# Mutating a nanobody against thioredoxin

The target is thioredoxin from Eubacteriales.

Target sequence: MKILELTEQNFEQYVMHSEKPVIVDFYAPWCAPCKSMAPVLEELSSEHPDCPIGKVNVDEYPNLAREFQVMSVPTFFLIKNGKPEKRVTGAVKKSELEKWCIQAES

Starting nanobody, numbered sequentially like the target: EVQLVESGGGLVQAGGSLRLSCAASGSTFSLNGRRWYRQAPGKQRELVASISLGGYAYYVDSVKGRFTISRDNAENTLYLQMNSLKPEDTAVYYCWDFEIGDVIKTYWGQGTQVTVSS

In silico complex, binder last:
């Protein structure tokens, strides 16, 4: 499953109007912890097709980052039914994000 | 503490129009949710329309071309202009807001009833 590059123009359709829970990764290209998370997210995305993952470049889309009050990167949200349900800041283990996908199905 | 108040609902005949408003009160924060939901009898609450900070609006297919979402940041108010109303638009309409701190807090208004008669 491909990680979707989210933009101000597609965010509402792919994230807020999604019928599936979505993990959103707010990142910056210069952020070393963000880079370390890339392979983790690719693996998680391929393993959980019912929990799509998208990413937002905060340098390109500062208004989206501001909307979600992102103060540092990486920051991950679980969004379900158009609502942010969970947030974590910093690089995290795959298992933490995987729990989000599993719990969102319940 | 954020309190959301929806207004503008009522009884209208098919083909008519209504303008819904959602205002936040008792809050020092801007309205962040920028989304309208509705719940018809016996159905789950569904997202109807949203508008991004940049002004890009998105609508579910059933209301495209008939509903217009807008926001007045100076008044901290969200609007939904509903034209060409149909009986299937009958629902309680809600706005929604959220606050992100140590934990995520979400807020629903009490809702405003829209009833469209044939």
């Amino acid at each position: 499953m491909k990680i979707l590059e989210l933009t101000e123009q597609n965010f509402e359709q792919y994230v807020m109007h999604s019928e599936k829970p979505v993990i959103v990764d707010f990142y910056a290209p210069w952020c070393a912890p963000c880079k370390s998370m890339a392979p983790v997210l690719e693996e998680l995305s391929s393993e959980h097709p019912d929990c799509p993952i998208g990413k937002v470049n905060v340098d390109e889309y500062p208004n989206l980052a501001r909307e979600f009050q992102v103060m540092s990167v990486p920051t991950f949200f679980l969004i379900k039914n158009g609502k942010p349900e969970k947030r974590v800041t910093g690089a995290v283990k795959k298992s933490e994000l995987e729990k989000w996908c599993i719990q969102a199905e319940s | 503490e954020v309190q959301l108040v929806e207004s503008g609902g009522g009884l209208v005949q098919a083909g008519g129009s209504l303008r819904l408003s959602c205002a936040a009160s008792g809050s020092t924060f801007s309205l962040n949710g920028r989304r309208w939901y509705r719940q018809a009898p016996g159905k789950q609450r569904e997202l109807v329309a949203s508008i991004s900070l940049g002004g890009y609006a998105y609508y579910v297919d059933s209301v495209k071309g008939r509903f217009t979402i807008s926001r007045d940041n100076a008044e901290n108010t969200l609007y939904l202009q509903m034209n060409s109303l149909k009986p299937e638009d009958t629902a309680v309409y809600y706005c929604w807001d959220f606050e992100i701190g140590d934990v995520i807090k979400t807020y629903w208004g009490q809702g405003t009833q829209v009833t469209v008669s044939s």

All structures and binding effects here are computed predictions, not laboratory measurements.

## Phenylalanine in place of Tyr58

The variant with phenylalanine in place of the binder's Tyr58 is predicted to bind about as strongly as the starting design, which remains the running best. In CDR2, Tyr58 lies against the target's helical Glu12, Gln13 and His17. Phenylalanine loses the Gln13 contact but keeps the others, suggesting that the hydroxyl adds little here.

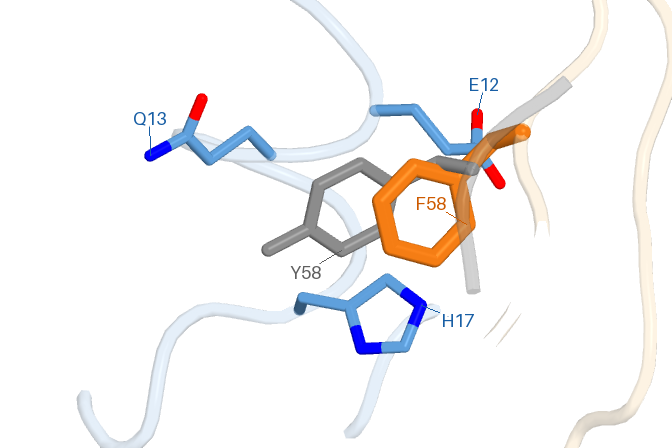
Phenylalanine (orange) in place of binder Tyr58 (gray), with target Glu12, Gln13 and His17 (blue). These views use one predicted model apiece and draw its polar contacts as dashes; the text goes by what most predictions agree on, which may be fewer bonds.

## Serine in place of Leu53

Serine in place of Leu53 makes the binder's predicted binding inferior to the running best's. This CDR2 leucine rests against Glu67 in a target helix, whereas serine only grazes that residue and target Asn63. The shorter side chain probably gives up useful packing.

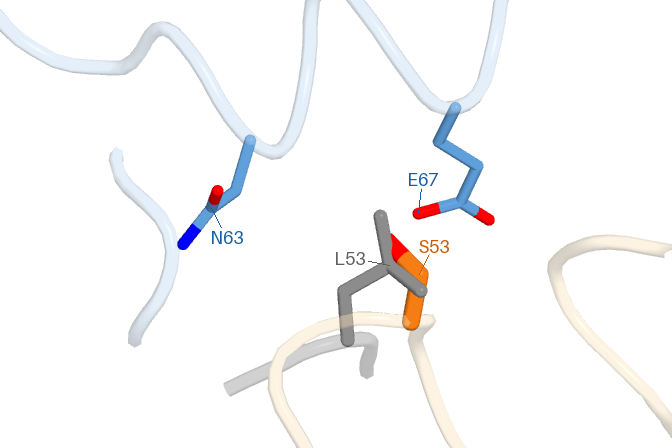
Serine in place of binder Leu53, with target Asn63 and Glu67.

## Tryptophan in place of Ser52

Tryptophan in place of the binder's Ser52 pushes predicted binding downward. The serine, in CDR2, just brushes target Glu8. The variant cannot be placed reliably on the target, so crowding by the large indole ring is only a possible explanation.

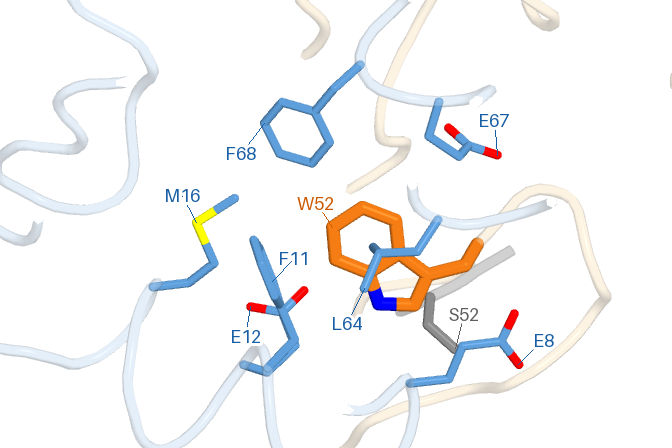
Tryptophan in place of binder Ser52, with target residues including Glu8, Glu12 and Glu67.

## Lysine in place of Arg35, proline in place of Ser50

With lysine in place of Arg35 and proline in place of Ser50, the binder's predicted affinity is greatly diminished. Arg35, in CDR1, forms a salt bridge with target Glu12 and touches target Met16, while Ser50, in CDR2, hydrogen-bonds to the same glutamate. No dependable pose emerges. Lysine has less reach and proline has no hydroxyl, so either could disturb this polar cluster.

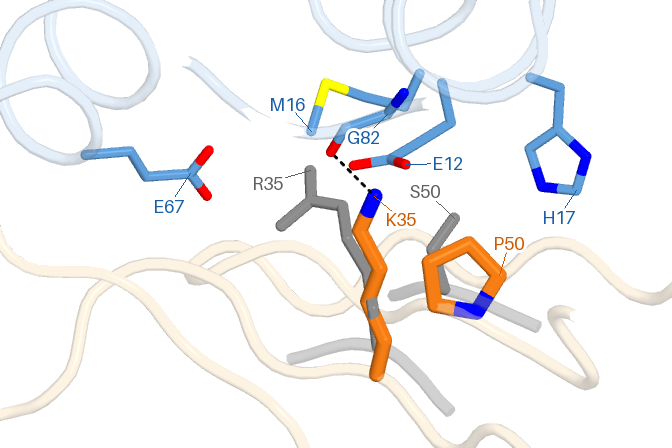
Lysine and proline in place of binder Arg35 and Ser50, with target Glu12, Met16 and His17.

## Proline in place of Ile104

The binder receives proline in place of Ile104, and its predicted affinity falls. This CDR3 isoleucine covers the target's strand residues Phe77, Pro84 and Lys86. Proline keeps Pro84 but trades the others for target Arg87. Nearby, binder Ile100 gains contact with Pro84 as binder Trp96 loses it. Reduced hydrophobic coverage or a constrained backbone may be responsible.

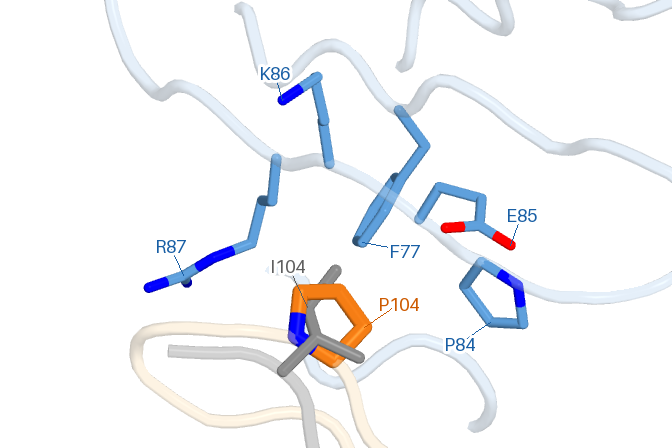
Proline in place of binder Ile104, with target Phe77, Pro84, Lys86 and Arg87.

## Isoleucine in place of Tyr58, methionine in place of Phe98

Built with isoleucine in place of Tyr58 and methionine in place of Phe98, this variant is predicted to be much the weaker binder. It loses both the ring beside target Gln13 and His17 and the CDR3 ring against target Phe68 and Pro84. Its pose is uncertain, but hydrophobicity alone may not substitute for flat aromatic surfaces.

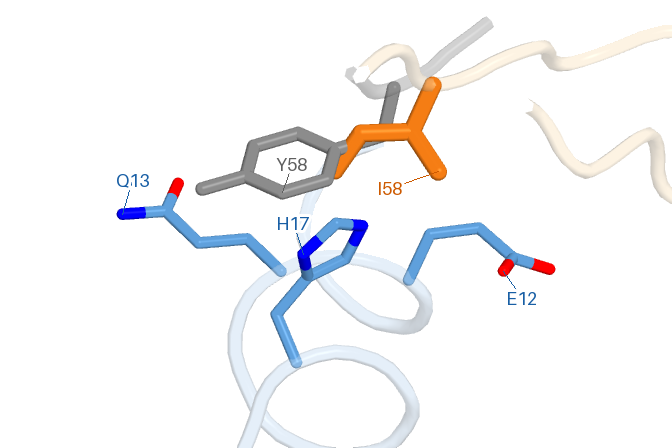
Isoleucine in place of binder Tyr58, with target Glu12, Gln13 and His17.

## Phenylalanine in place of Tyr56, threonine in place of Ile104

Phenylalanine in place of Tyr56 and threonine in place of Ile104 leave the binder inferior to the running best in computed binding. Tyr56, in CDR2, leans on Gln9 in a target loop, and Ile104 meets the target's strands. Threonine may suit target Phe77 and Pro84 poorly, but the variant has no trustworthy pose and either mutation could matter.

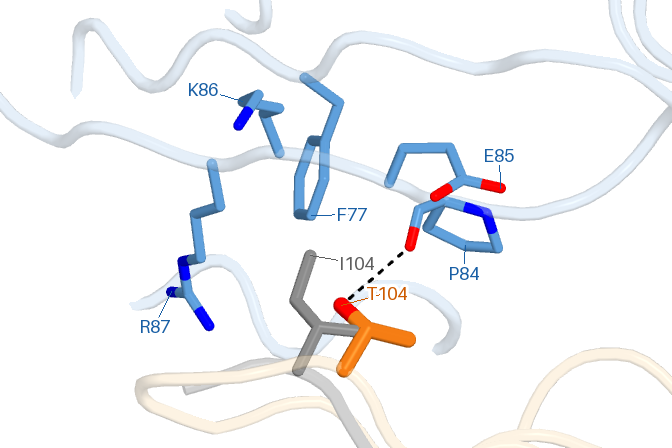
Threonine in place of binder Ile104, with target Phe77, Pro84 and Lys86.

## Tyrosine in place of Arg35, tryptophan in place of Ser50

Tyrosine in place of Arg35 and tryptophan in place of Ser50 push the binder's predicted affinity sharply downward. Both original residues engage target Glu12. The replacements remove a positive charge and add considerable bulk, plausibly a poor match for that carboxylate, though their arrangement is unresolved.

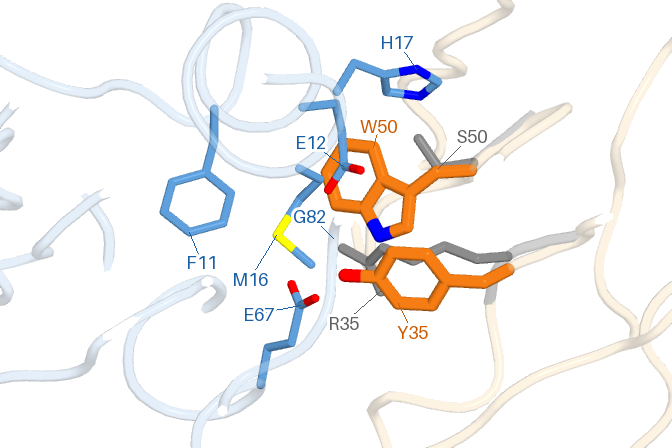
Tyrosine and tryptophan in place of binder Arg35 and Ser50, laid onto the earlier design's pose, with target Glu12, Met16 and His17.

## Glutamine in place of Tyr58, tyrosine in place of Ile100

With glutamine in place of Tyr58 and tyrosine in place of Ile100, the binder's modelled affinity is greatly diminished. Ile100, in CDR3, nestles among target Phe68, Gln69, Phe77 and Arg87. Tyrosine may fit that space badly, while glutamine removes the ring beside target His17. The variant's contacts are too uncertain to distinguish these explanations.

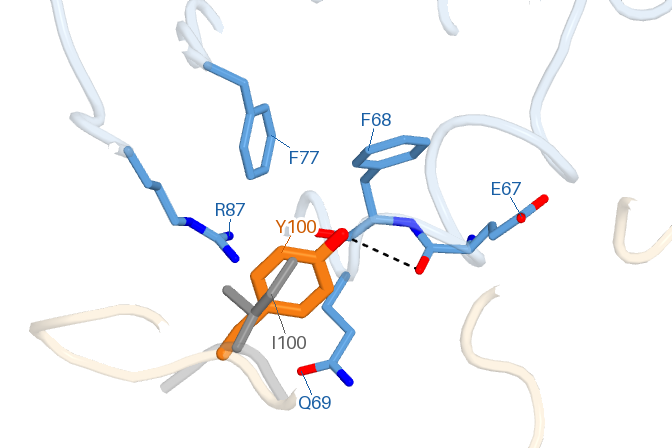
Tyrosine in place of binder Ile100, with target Phe68, Gln69, Phe77 and Arg87.

## Lysine in place of Arg34

The binder receives lysine in place of Arg34, and its predicted affinity holds roughly steady. This CDR1 arginine forms a salt bridge with target Glu67, whereas lysine finds no lasting partner. The bridge therefore seems dispensable, at least when the positive charge stays.

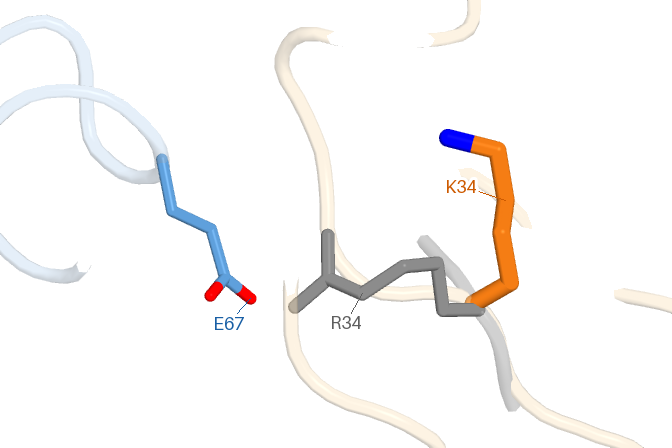
Lysine in place of binder Arg34, with target Glu67.

## Serine in place of Leu53, tyrosine in place of Phe98

The variant with serine in place of Leu53 and tyrosine in place of Phe98 is predicted to be a far weaker binder. It has no reliable pose. Serine alone is already unfavorable beside target Glu67, and tyrosine may add to the cost by bringing a hydroxyl toward the target's nonpolar Phe68 and Pro84.

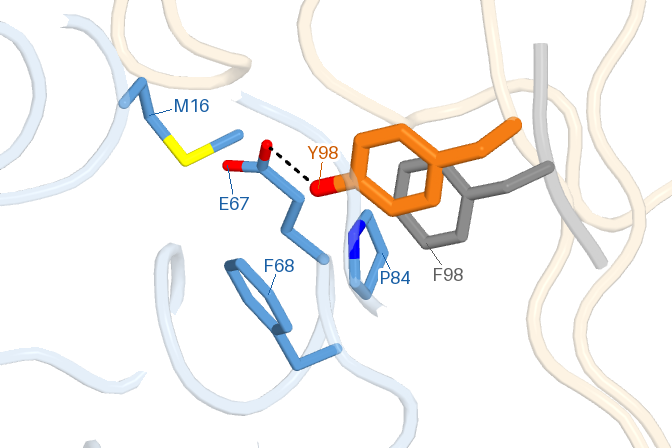
Tyrosine in place of binder Phe98, with target Met16, Phe68 and Pro84.

## Leucine in place of both Tyr58 and Phe98

Leucine in place of both Tyr58 and Phe98 makes the binder far inferior to the running best in predicted binding. Branched side chains may fail to reproduce the ring contacts with target His17 and Phe68, respectively. The new contacts cannot be established, nor the loss assigned to one position.

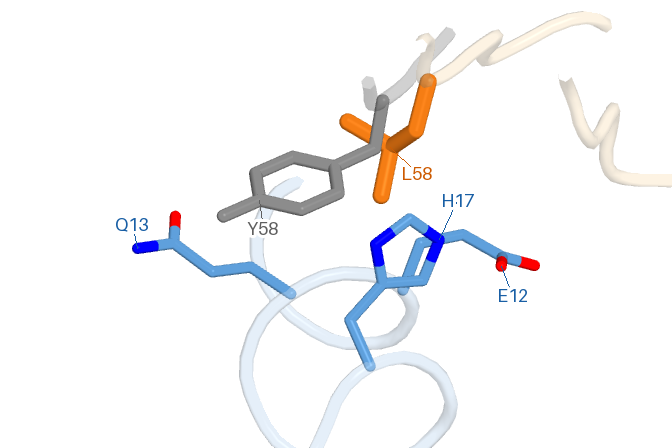
Leucine in place of binder Tyr58, with target Glu12, Gln13 and His17.

## Asparagine in place of Leu53, methionine in place of Trp96

Asparagine in place of Leu53 and methionine in place of Trp96 push the binder's predicted affinity sharply upward. This variant replaces the starting design as the running best.

Direct contacts do not explain the gain. Leu53 rests on target Glu67, and Trp96, in CDR3, on target Lys83 and Pro84. Asparagine merely skims target Glu8 and Glu67, and methionine target Gly82 and Lys83. Elsewhere, binder Tyr58 loses target Glu12, and binder Ile104 loses target Phe77.

CDR1, however, engages more: its Leu31 meets target Arg66, its Asn32 hydrogen-bonds to the backbone of target Glu67, and its Arg34 forms a salt bridge with target Glu12. Together, the mutations may let the binder settle differently.

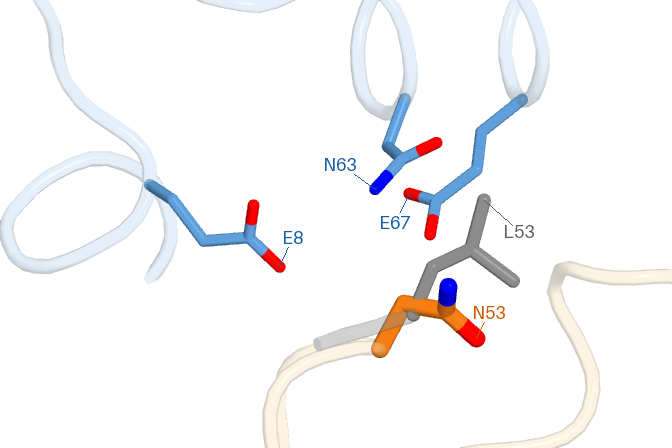
Asparagine in place of binder Leu53, with target Glu8, Asn63 and Glu67.

## Leucine in place of Asn53, isoleucine in place of Val103

With leucine in place of Asn53 and isoleucine in place of Val103, the binder's predicted affinity is roughly preserved, and neither mutation is kept. Leucine now lies against target Asn63 and Arg66, while CDR3 position 103 grazes target Arg87 either way. This hints that binder Met96 matters more than Asn53 in the preceding gain, although Ile103 clouds the comparison.

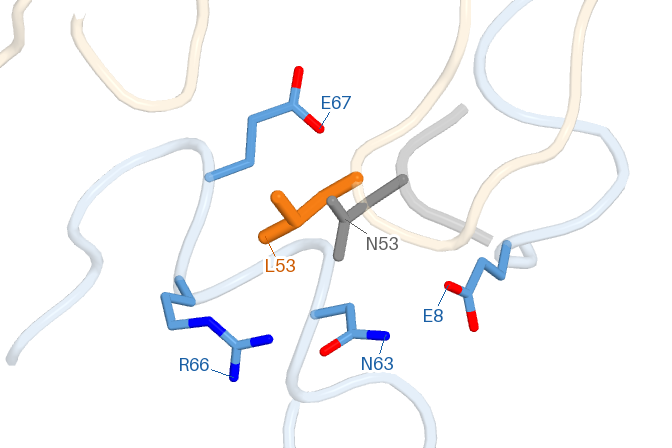
Leucine in place of binder Asn53, with target Asn63, Arg66 and Glu67.

## Glycine in place of Tyr56

The binder receives glycine in place of Tyr56, and its predicted affinity rises. Gly56 joins Asn53 and Met96 in the running best.

Tyrosine touches target Glu8 and hydrogen-bonds to target Gln9, whereas glycine makes no persistent contact. However, binder Asn53 now hydrogen-bonds to target Glu67, and binder Tyr58 bonds to the backbone of Gln9 and regains target Glu12. Less bulk or greater backbone freedom may help CDR2 seat these neighbors.

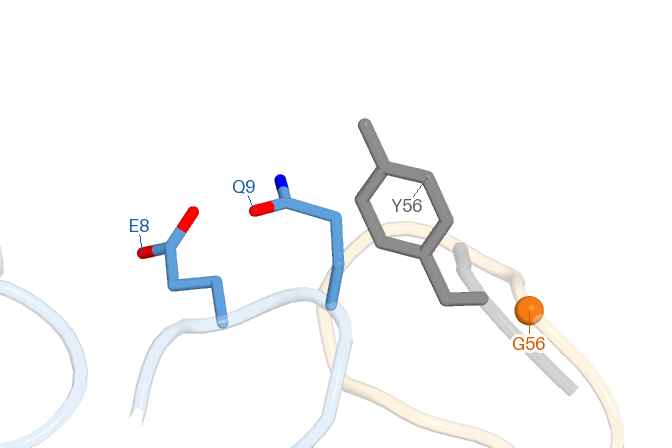
Glycine in place of binder Tyr56, with target Glu8 and Gln9.

## Phenylalanine in place of Asn53

Built from the new running best, the variant with phenylalanine in place of Asn53 is predicted to be the weaker binder. The ring meets target Asn63 but cannot supply asparagine's hydrogen bond to target Glu67. Binder Tyr58 also loses its bond to target Gln9, suggesting that the disturbance spreads along CDR2.

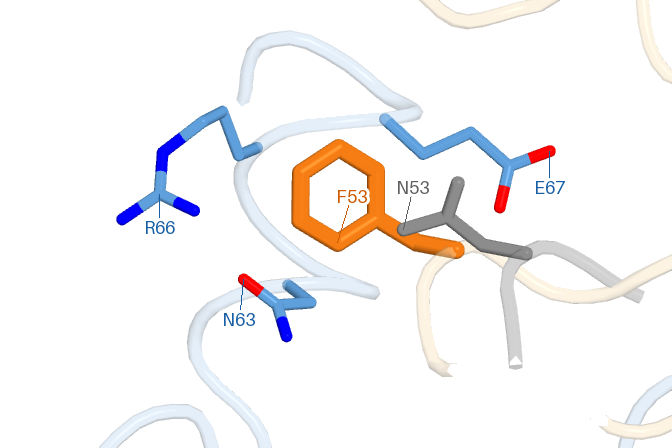
Phenylalanine in place of binder Asn53, with target Asn63, Arg66 and Glu67.

## Methionine in place of Tyr58, serine in place of Asp102

Methionine in place of Tyr58 and serine in place of Asp102 leave the binder inferior to the running best in modelled binding. Methionine retains target Gln13 and His17 but loses target Glu12 and the hydrogen bond to target Gln9. In CDR3, serine preserves aspartate's backbone hydrogen bond to target Arg87. The contacts point toward position 58, though neither mutation is tested alone.

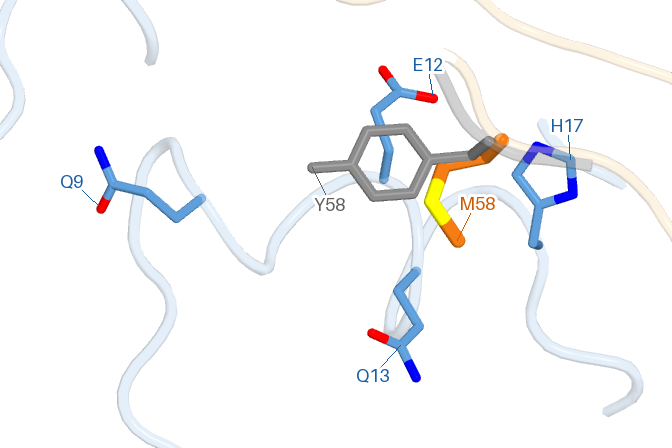
Methionine in place of binder Tyr58, with target Gln9, Glu12, Gln13 and His17.

## Lysine in place of Arg34, proline in place of Arg35

With lysine in place of Arg34 and proline in place of Arg35, the binder's predicted affinity is greatly diminished. The salt bridges to target Glu67 and Glu12 disappear, and neither replacement stays in contact. Since Lys34 alone is tolerated in the starting design, the backbone-constraining proline is the likelier cause, though the background now differs.

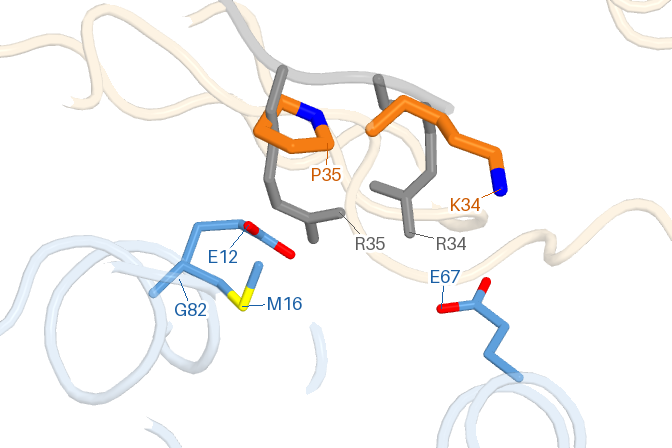
Lysine and proline in place of binder Arg34 and Arg35, with target Glu12, Met16 and Glu67.

## What this target wants from a binder

The overall best design carries asparagine in place of Leu53, glycine in place of Tyr56 and methionine in place of Trp96. It is predicted to bind far better than the start, with moderate confidence in the modelled interface.

Final sequence: EVQLVESGGGLVQAGGSLRLSCAASGSTFSLNGRRWYRQAPGKQRELVASISNGGGAYYVDSVKGRFTISRDNAENTLYLQMNSLKPEDTAVYYCMDFEIGDVIKTYWGQGTQVTVSS

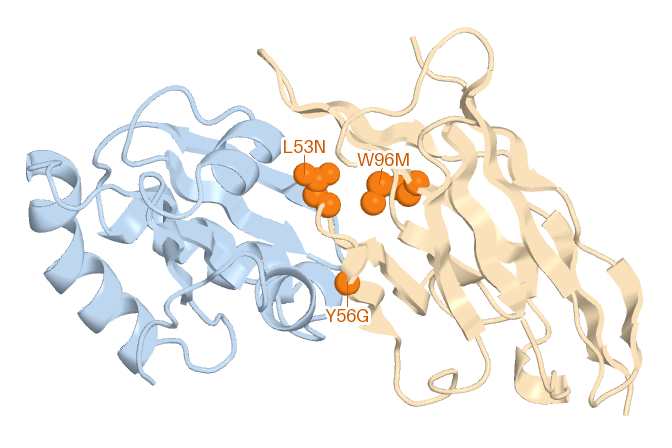
The final complex, with the target pale blue, the binder pale orange and the mutated side chains as orange spheres.

Along the target's helices, the predictions favor charged and polar partners: binder Arg35 and a small hydrogen-bonding Ser50 for target Glu12, and binder Asn32, Arg34 and Asn53 for target Glu67. In earlier backgrounds, lysine is tolerated at 34 and leucine at 53. Binder position 58 appears to want an aromatic ring beside target His17.

Around target Phe68, Phe77 and Pro84, the predictions favor retaining the binder's nonpolar Phe98, Ile100 and Ile104, with CDR3 backbone hydrogen bonds to target Arg87. They also favor less bulk at binder position 56 and probably 96, even at the expense of direct contacts.

They disfavor binders with tryptophan at 52, serine or phenylalanine at 53, or proline at 104. Every variant replacing binder Arg35, Ser50, Phe98 or Ile100 is predicted to bind far worse, so these are best kept, although that evidence comes entirely from paired mutations.